Engineer: The target is a bacterial phage ABA sandwich domain-containing protein, or possibly one domain of it.

Target sequence: MREQLISAGLWDPSNPNNPARSITAARQVMRRLAVRFRYQGQDAKGHYEYVVYEPQTGSTIATGRGETPAIAICRAALQARRRN

Starting antibody Fv, numbered sequentially along each chain: VH: QVQLVQSGAEVKKPGSSVKVSCKASGGIFKNYIIGWVRQAPGQGLEWVGSVYPSYGTTNYARKFQGRVTITADKSSNIAYMELTSLRFEDTAVYYCARVYGDEDYSSGDFLYLGVEVWGQGTTVTVSS VL: QSALTQPPSASGSPGQSVTISCTGTYNDIGNLDYVSWYQQHAGKVPKLMIFETDLRPSGVPDRFSGSKSGNTASLTVSGLQAEDEADYYCSSGVKGKILLVFGGGTKLTVL

Modelled complex:
């Protein structure tokens, strides 16, 4: 996860923190995209879902799912970067 | 397009009540915090309160506690603000607002990012 | 009660930079990490200019910038233009609640 974020320009390689293991660090990944995102809920397996959305249209730009909020946020950010 | 469309202007007498509606369109109503902000003539923006339609949770600014009721009807995508015991100083434009914020699951705190969509405003005039 | 203090007015000439401050009270210092800024032209609804202290929504010119130092957030408007004449409000959340507090507003005049 951390290496994917670095390759996408979403994480500073000199920062030793792991965004997949810290919700605070995961939120900093989203700040680099300057996007709005929100917690959407948990699925039937209890996985967290986060979405990146365009406020003016209400369109979902990206969705991330994970066993923790931090993983879900990082996956949503990576998808948003790829669709940009 | 996400839009918040409010009910029309109201003229009310002191001591009466007003109920302003706010219909959300073009978006998922259950995923939004719906807030209410007022602005008296020549004055600044003032927070009234909010509802989170998915949970029915409400929060009211202390100034309005006991006089305001904020509700939401998920089936129609309409939020309401009712203000009772109206006074002359309640004369204002009342905005409904989609608030950017969500529950921080790991800390239990809400994340407060601001207002991202504004309704057109509803003028309430309290006059005898 | 307002937890956020703004100067009531600010002014500048075209092409200059102007900075509007937003100072939190003791109880709201921690919430200044999520400061937002709104522009309101006379008779219009407010428009979000800055969110999360220093981020610009799509469509907001890069001459609008946000920053924070201690318990004071700032909106800077560089390359001032006539259309920047408006009222500007800061806002922050209250810890643990969906309850926004607004600053008193700053009337920006372009001379």
């Amino acid at each position: 996860m951390r290496e994917q974020l670095i390759s996408a320009g979403l994480w500073d390689p000199s920062n030793p923190n792991n965004p997949a293991r810290s919700i605070t660090a995961a939120r900093q990944v989203m700040r680099r995209l300057a996007v709005r995102f929100r917690y959407q809920g948990q699925d039937a397996k209890g996985h967290y879902e986060y979405v990146v959305y365009e406020p003016q249209t209400g369109s979902t730009i990206a969705t991330g799912r994970g066993e923790t909020p931090a993983i879900a946020i990082c996956r949503a950010a990576l998808q948003a970067r790829r669709r940009n | 397009q996400v839009q918040l469309v409010q009910s029309g202007a109201e003229v009310k007498k002191p001591g009466s009540s007003v109920k302003v509606s706010c219909k959300a369109s073009g978006g998922i109503f259950k995923n939004y915090i719906i807030g209410w902000v007022r602005q008296a003539p020549g004055q600044g923006l003032e927070w009234v309160g909010s509802v989170y339609p998915s949970y029915g949770t409400t929060n009211y600014a202390r100034k309005f506690q006991g006089r305001v009721t904020i509700t939401a009807d998920k089936s129609s995508n309409i939020a309401y603000m009712e203000l009772t015991s109206l006074r002359f100083e309640d004369t204002a434009v009342y905005y409904c607002a989609r608030v950017y914020g969500d529950e921080d699951y790991s800390s239990g705190d809400f994340l407060y990012l601001g207002v991202e969509v504004w309704g057109q405003g509803t003028t309430v005039t309290v006059s005898s | 009660q307002s937890a956020l203090t703004q100067p009531p007015s600010a002014s500048g000439s075209p092409g200059q930079s102007v900075t509007i401050s937003c100072t939190g009270t003791y109880n709201d210092i921690g919430n200044l990490d999520y400061v937002s800024w709104y522009q309101q032209h006379a008779g219009k609804v407010p428009k979000l200019m800055i969110f999360e202290t220093d981020l610009r929504p799509s469509g907001v010119p890069d001459r609008f910038s946000g920053s924070k130092s201690g318990n004071t957030a700032s909106l800077t408007v560089s390359g001032l233009q006539a259309e920047d004449e408006a009222d500007y409000y800061c806002s922050s959340g209250v810890k643990g609640k969906i309850l926004l507090v607004f600053g008193g507003g700053t009337k920006l005049t372009v001379l």

Analyst: All the structures and binding effects here are inferred by computation, not observed.

Engineer: With H: and L: marking the antibody's heavy and light chains, and no prefix for the target, what about H:Asn31 to Asp together with H:Tyr100 to Leu?

Analyst: H:Asn31, in CDR-H1, rests against Gln40, and H:Tyr100, in CDR-H3, lies on Arg36 and Phe37. Compared with the starting design, our baseline, the pair is predicted to destabilize the complex. The mutant has no reliable pose. Leucine may be a poor substitute for a flat ring, but either edit could be responsible.

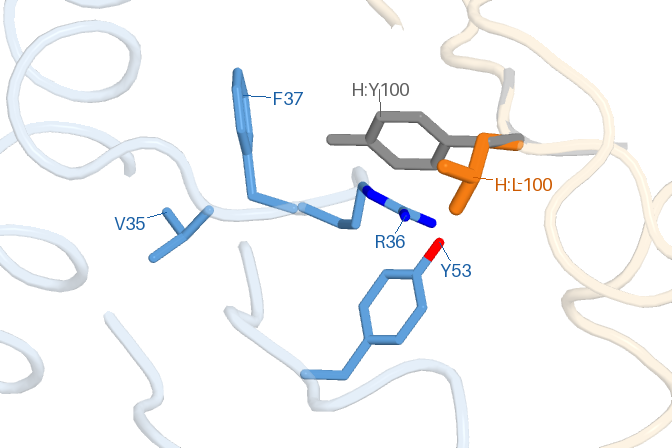
H:Tyr100 to Leu, superimposed near Arg36 and Phe37, with the old side chain gray, the new one orange and target residues blue. In every panel, a dashed line is a polar contact in that particular model; the text goes by what most predictions agree on, which may be fewer bonds.

Engineer: What does H:Arg98 to Gly do?

Analyst: This CDR-H3 arginine hydrogen-bonds to the backbone of Pro55. The predicted effect is negative, and the binding geometry becomes uncertain. Glycine cannot replace that bond, and it may also loosen the base of the loop.

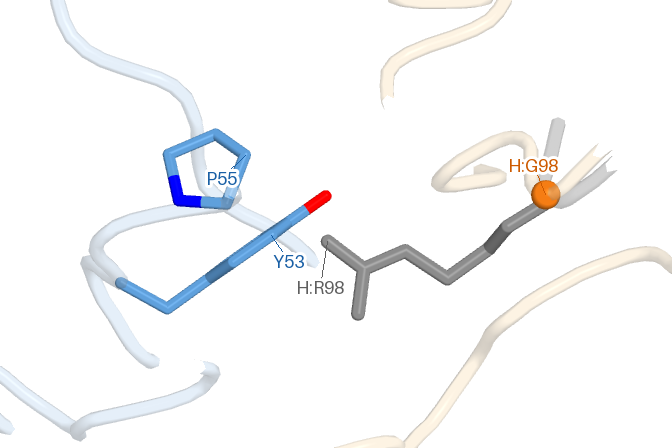
H:Arg98 to Gly, superimposed near Tyr53 and Pro55.

Engineer: And L:Asp54 to Gln?

Analyst: L:Asp54, in CDR-L2, forms a salt bridge with Arg31. The mutant underperforms in silico and cannot be placed with confidence. Glutamine is polar but neutral, so the lost charge pairing is the likely cause.

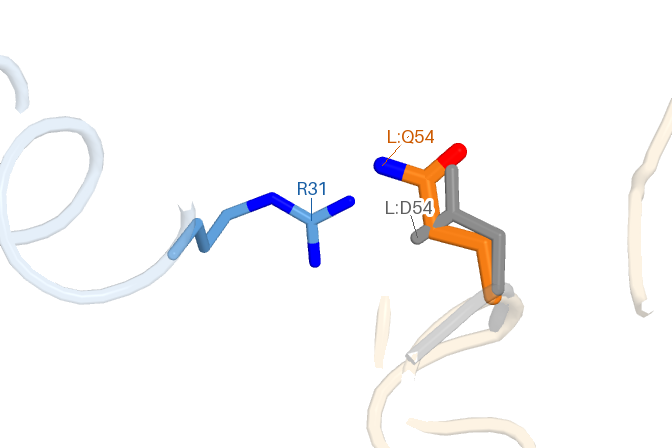
L:Asp54 to Gln, superimposed beside Arg31.

Engineer: How does H:Asp102 to Leu fare?

Analyst: This CDR-H3 aspartate only grazes Tyr39. The edit is disfavored by the calculation, with no dependable pose. So faint a contact explains little, though the acid may matter for loop shape or for attraction to this arginine-rich target.

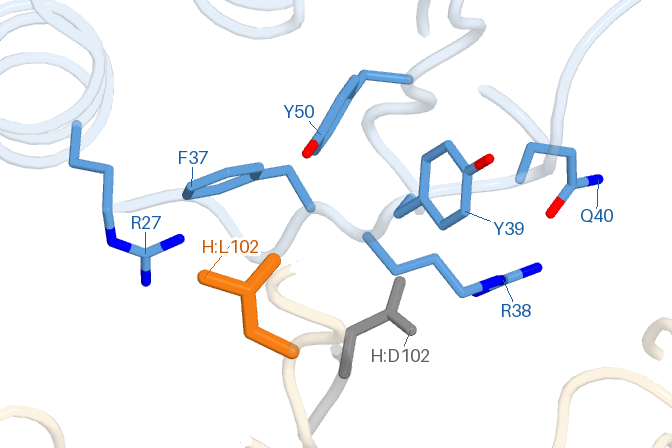
H:Asp102 to Leu, superimposed near Arg27, Arg38 and Tyr39.

Engineer: Suppose we combine H:Tyr100 to Arg with L:Glu52 to Asp.

Analyst: The tyrosine covers Arg36 and Phe37, while L:Glu52, in CDR-L2, holds Arg31 through a salt bridge and a backbone hydrogen bond. The combination is expected to hurt, and its contacts are unresolved. The new arginine might repel Arg36, or the shorter acid might struggle to reach Arg31.

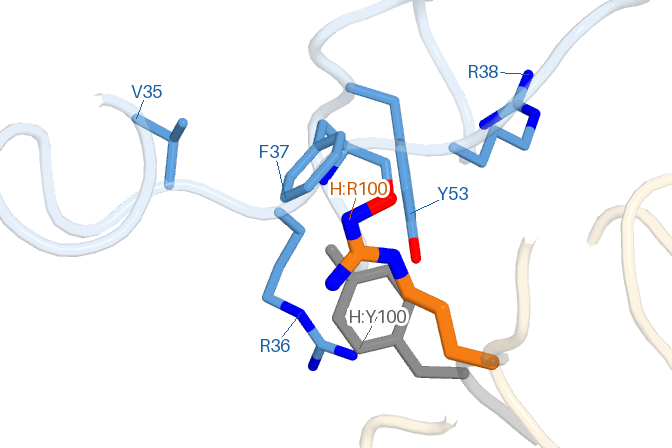
H:Tyr100 to Arg near Arg36, Phe37 and Arg38.

Engineer: What about H:Ile28 to Met plus L:Asp54 to Tyr?

Analyst: H:Ile28, in CDR-H1, just brushes Gln40, and L:Asp54 pairs with Arg31. This mutant is predicted to destabilize the complex, leaving no trustworthy pose. As with glutamine, the negative charge at L:54 disappears, which is a plausible cause, although the methionine may contribute.

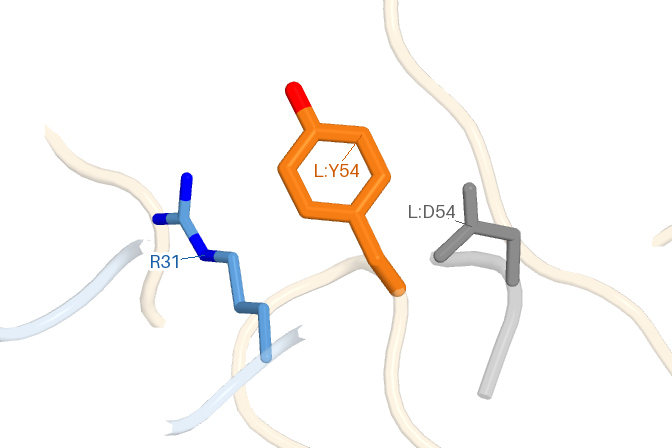
L:Asp54 to Tyr beside Arg31.

Engineer: Take H:Arg98 to Val with H:Glu103 to Trp.

Analyst: The arginine bonds to Pro55's backbone, and H:Glu103, in CDR-H3, lightly touches Tyr39 and Tyr50. The calculation disfavors the pair and settles on no clear arrangement. Valine, like glycine, lacks arginine's long polar side chain, but swapping an acid for a bulky ring could matter as much.

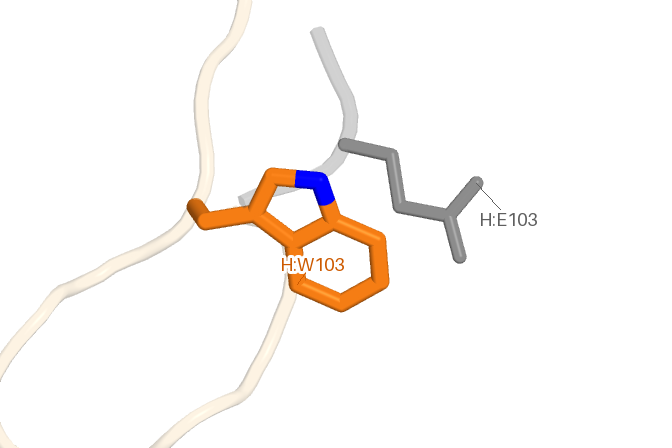
H:Glu103 to Trp, superimposed, with no target residue near enough to draw.

Engineer: What happens with H:Tyr100 to Phe alone?

Analyst: The original ring sits against Arg36 and Phe37. The predicted effect is negative, with the pose in doubt. Only the hydroxyl is removed, which suggests that this position needs tyrosine's hydrogen-bonding ability as well as its ring.

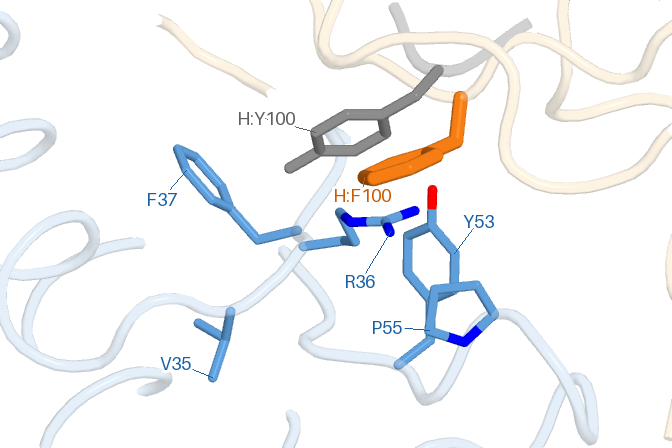
H:Tyr100 to Phe, superimposed near Arg36, Phe37 and Tyr53.

Engineer: And H:Phe29 to Gln?

Analyst: H:Phe29, in CDR-H1, has no consistent contact with the target. The mutant outperforms the baseline in silico and replaces it. The glutamine packs against Tyr53 and hydrogen-bonds to the backbone of Gly58, so its amide probably supplies an anchor that phenylalanine cannot.

Elsewhere, H:Glu116 in CDR-H3 gains a backbone hydrogen bond to Gln56, and H:Arg98 loses its bond to Pro55. That bond thus looks dispensable here, and the arginine's earlier value may lie in supporting the loop.

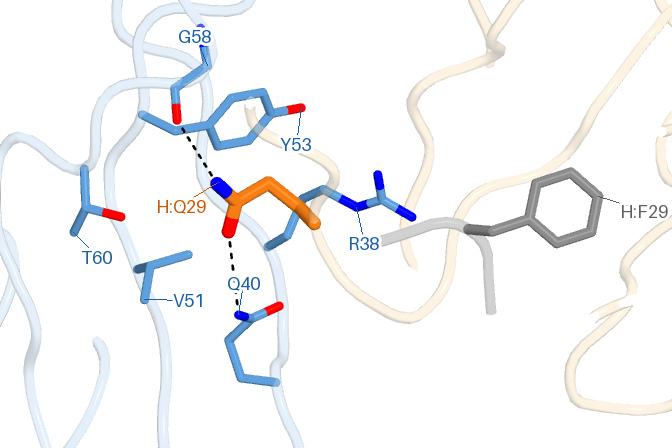
H:Phe29 to Gln, superimposed near Arg38, Tyr53 and Gly58.

Engineer: With H:Gln29 in place, what about H:Pro53 to Ala?

Analyst: This CDR-H2 proline makes no lasting target contact. The predicted effect is neutral, so the baseline stays. Alanine does not engage the target either. A backbone hydrogen bond between H:Asn31 and Arg38 drops out, apparently at little cost.

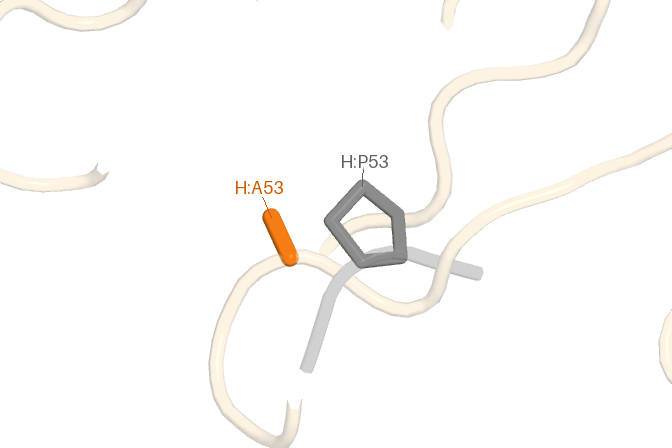
H:Pro53 to Ala, with no target residue near enough to draw.

Engineer: How about L:Leu55 to Met?

Analyst: L:Leu55, in CDR-L2, nestles against Arg31 and Ala34. The edit is predicted to destabilize the complex severely, and no convincing pose emerges. Both residues are hydrophobic, so the compact, branched leucine may simply fit better than a flexible methionine.

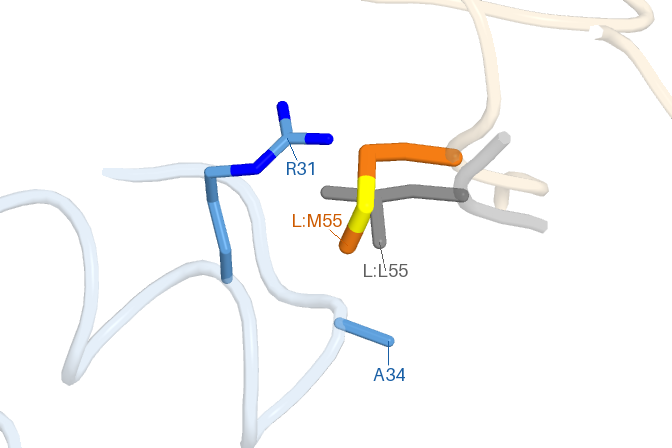
L:Leu55 to Met beside Arg31 and Ala34.

Engineer: What does H:Gly114 to Asp do?

Analyst: This CDR-H3 glycine has no stable contact with the target. The edit is strongly favored by the calculation and joins the baseline. The aspartate forms a salt bridge with Arg36, which H:Glu116 also pairs with, and H:Tyr100 gains a hydrogen bond to the backbone of Phe37.

Meanwhile, H:Glu116 gives up its backbone bond to Gln56, and L:Phe51 loses its packing on Val35. A second acid at Arg36 probably more than repays those losses, adding a charge pair where there was no side chain.

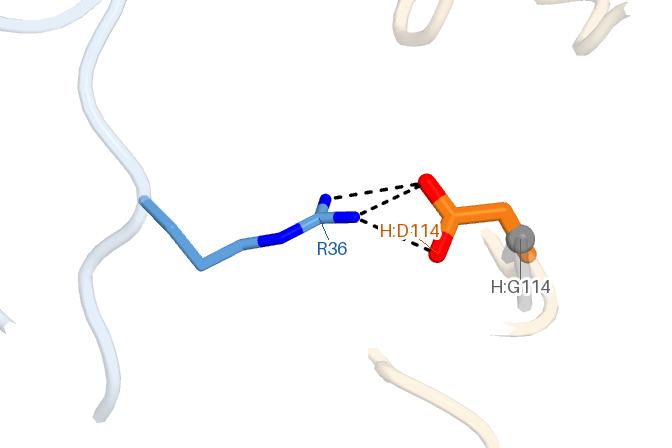
H:Gly114 to Asp beside Arg36.

Engineer: Now take H:Tyr52 to Ile together with L:Leu32 to Gly.

Analyst: They sit in CDR-H2 and CDR-L1, and neither steadily touches the target. The pair is expected to help, and both edits are carried forward. The new residues make no steady contact either. However, H:Gln29 now packs on Arg38, H:Tyr100 on Tyr53 and L:Tyr34 on Arg31, while H:Glu103 loses a backbone hydrogen bond to Arg27. Smaller side chains may let the neighboring loops settle differently, but neither edit can be credited alone.

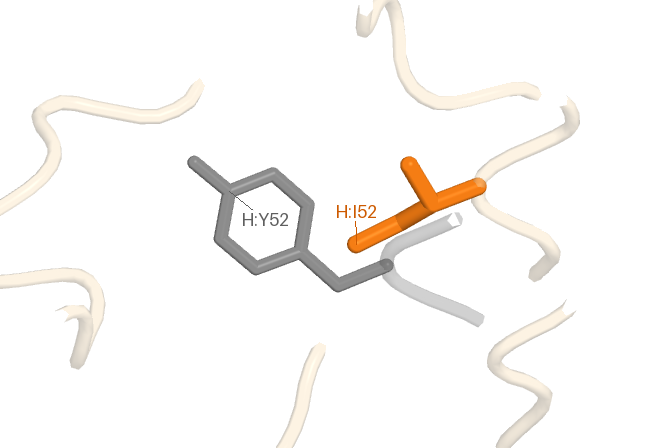
H:Tyr52 to Ile, with no target residue near enough to draw.

Engineer: What does L:Leu55 to Met do on this baseline?

Analyst: The leucine still lies against Arg31 and Ala34. The mutant underperforms in silico, though by less than before. This time the pose holds, and methionine touches the same two residues. The contacts alone don't explain the drop, but a poorer fit would be consistent with both results.

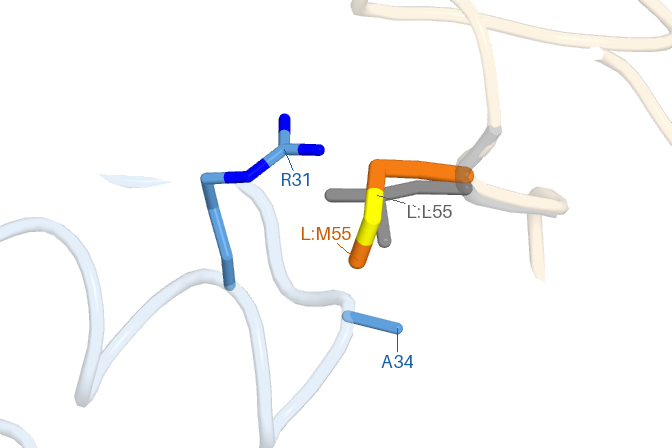
L:Leu55 to Met near Arg31 and Ala34.

Engineer: And H:Glu116 to Ile with L:Leu55 to Glu?

Analyst: H:Glu116 forms a salt bridge with Arg36, hydrogen-bonds to Tyr53, and packs against Tyr53 and Pro55. L:Leu55 covers Arg31 and Ala34. The predicted effect is strongly negative, with no reliable placement of the antibody. Isoleucine can make neither polar interaction, and glutamate brings a charge to a spot that seems to prefer leucine's nonpolar shape. Their shares of the loss cannot be separated.

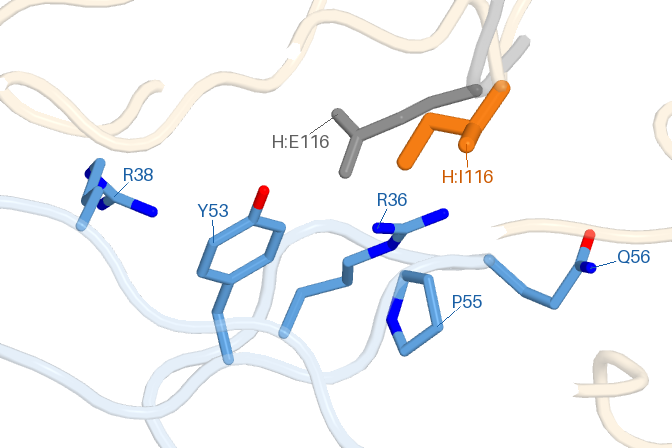
H:Glu116 to Ile near Arg36, Tyr53 and Pro55.

Engineer: What about L:Phe51 to Leu?

Analyst: This framework phenylalanine leans on Ala34. The edit is expected to hurt. Leucine only skims Arg36, and two other packing contacts vanish, H:Glu116 with Pro55 and L:Leu55 with Ala34. The larger ring probably both fills space and braces its neighbors.

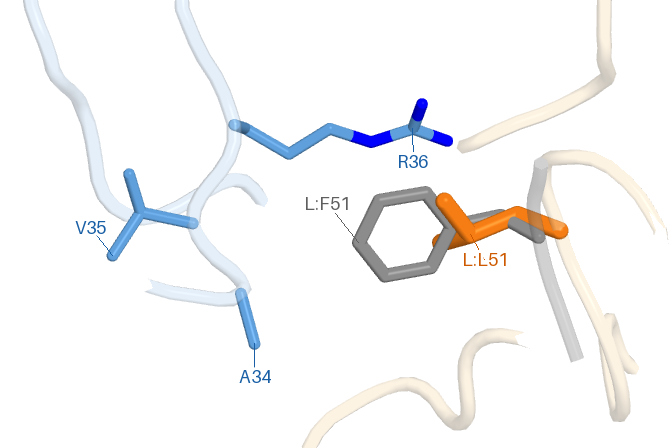
L:Phe51 to Leu near Ala34, Val35 and Arg36.

Engineer: How does H:Tyr100 to Pro with H:Asp114 to Phe fare?

Analyst: The tyrosine packs on Arg36 and Tyr53 and bonds to Phe37's backbone, while the aspartate pairs with Arg36. The mutant is heavily disfavored by the calculation, and its pose is undetermined. Two partners of Arg36 go at once, and proline may also distort the loop, though neither edit is isolated here.

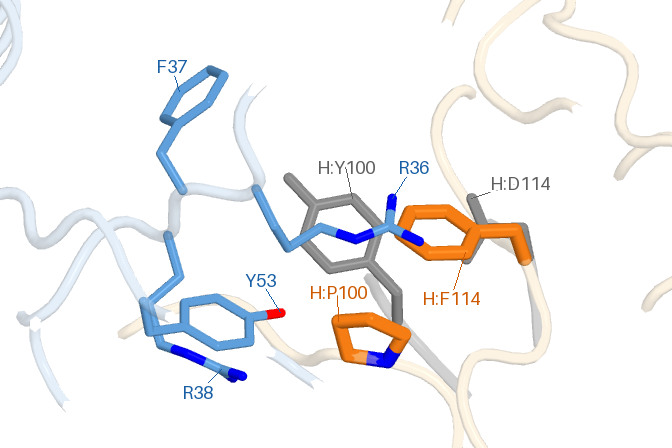
H:Tyr100 to Pro and H:Asp114 to Phe, superimposed near Arg36, Phe37 and Tyr53.

Engineer: Which design comes out best overall?

Analyst: The one carrying H:Phe29 to Gln, H:Gly114 to Asp, H:Tyr52 to Ile and L:Leu32 to Gly. It far outperforms the starting design in silico, and its interface is modelled with confidence.

Its sequence is: VH: QVQLVQSGAEVKKPGSSVKVSCKASGGIQKNYIIGWVRQAPGQGLEWVGSVIPSYGTTNYARKFQGRVTITADKSSNIAYMELTSLRFEDTAVYYCARVYGDEDYSSGDFLYLDVEVWGQGTTVTVSS VL: QSALTQPPSASGSPGQSVTISCTGTYNDIGNGDYVSWYQQHAGKVPKLMIFETDLRPSGVPDRFSGSKSGNTASLTVSGLQAEDEADYYCSSGVKGKILLVFGGGTKLTVL

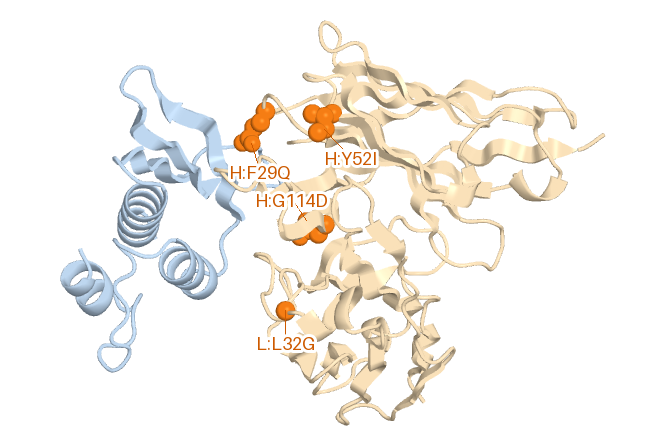
The whole final complex, with the target pale blue, the antibody pale orange and the side chains that differ from the start as orange spheres.

Engineer: So what does this target want from a binder?

Analyst: The predictions favor acids facing its arginines. H:Asp114 and H:Glu116 meet Arg36 on a strand, while L:Glu52 and L:Asp54 meet Arg31 on a helix. In the final model H:Asp102 also pairs with Arg27, which may explain why leucine is disfavored there.

They also favor side chains that both pack and hydrogen-bond. H:Tyr100 lies on Arg36 and Tyr53 while bonding to Phe37's backbone, and H:Gln29 bonds to Arg38 and Gly58's backbone. Around Arg31 and Ala34, shape appears to count, with branched leucine preferred at L:55 and an aromatic ring at L:51.

Other modelled contacts are untested by edits. H:Tyr105 lies against Ile23, Tyr39, Tyr48 and Pro69, L:Tyr34 rests on Arg31, and H:Gln1 and H:Val2 meet the loop at Gln56.

The calculations argue against removing the acids that pair with arginines, stripping H:Arg98 of its side chain, or assuming that conservative swaps at H:Tyr100, L:Phe51 or L:Leu55 come free. The predicted gains come from positions with no steady target contact, above all where a new acid can reach an arginine.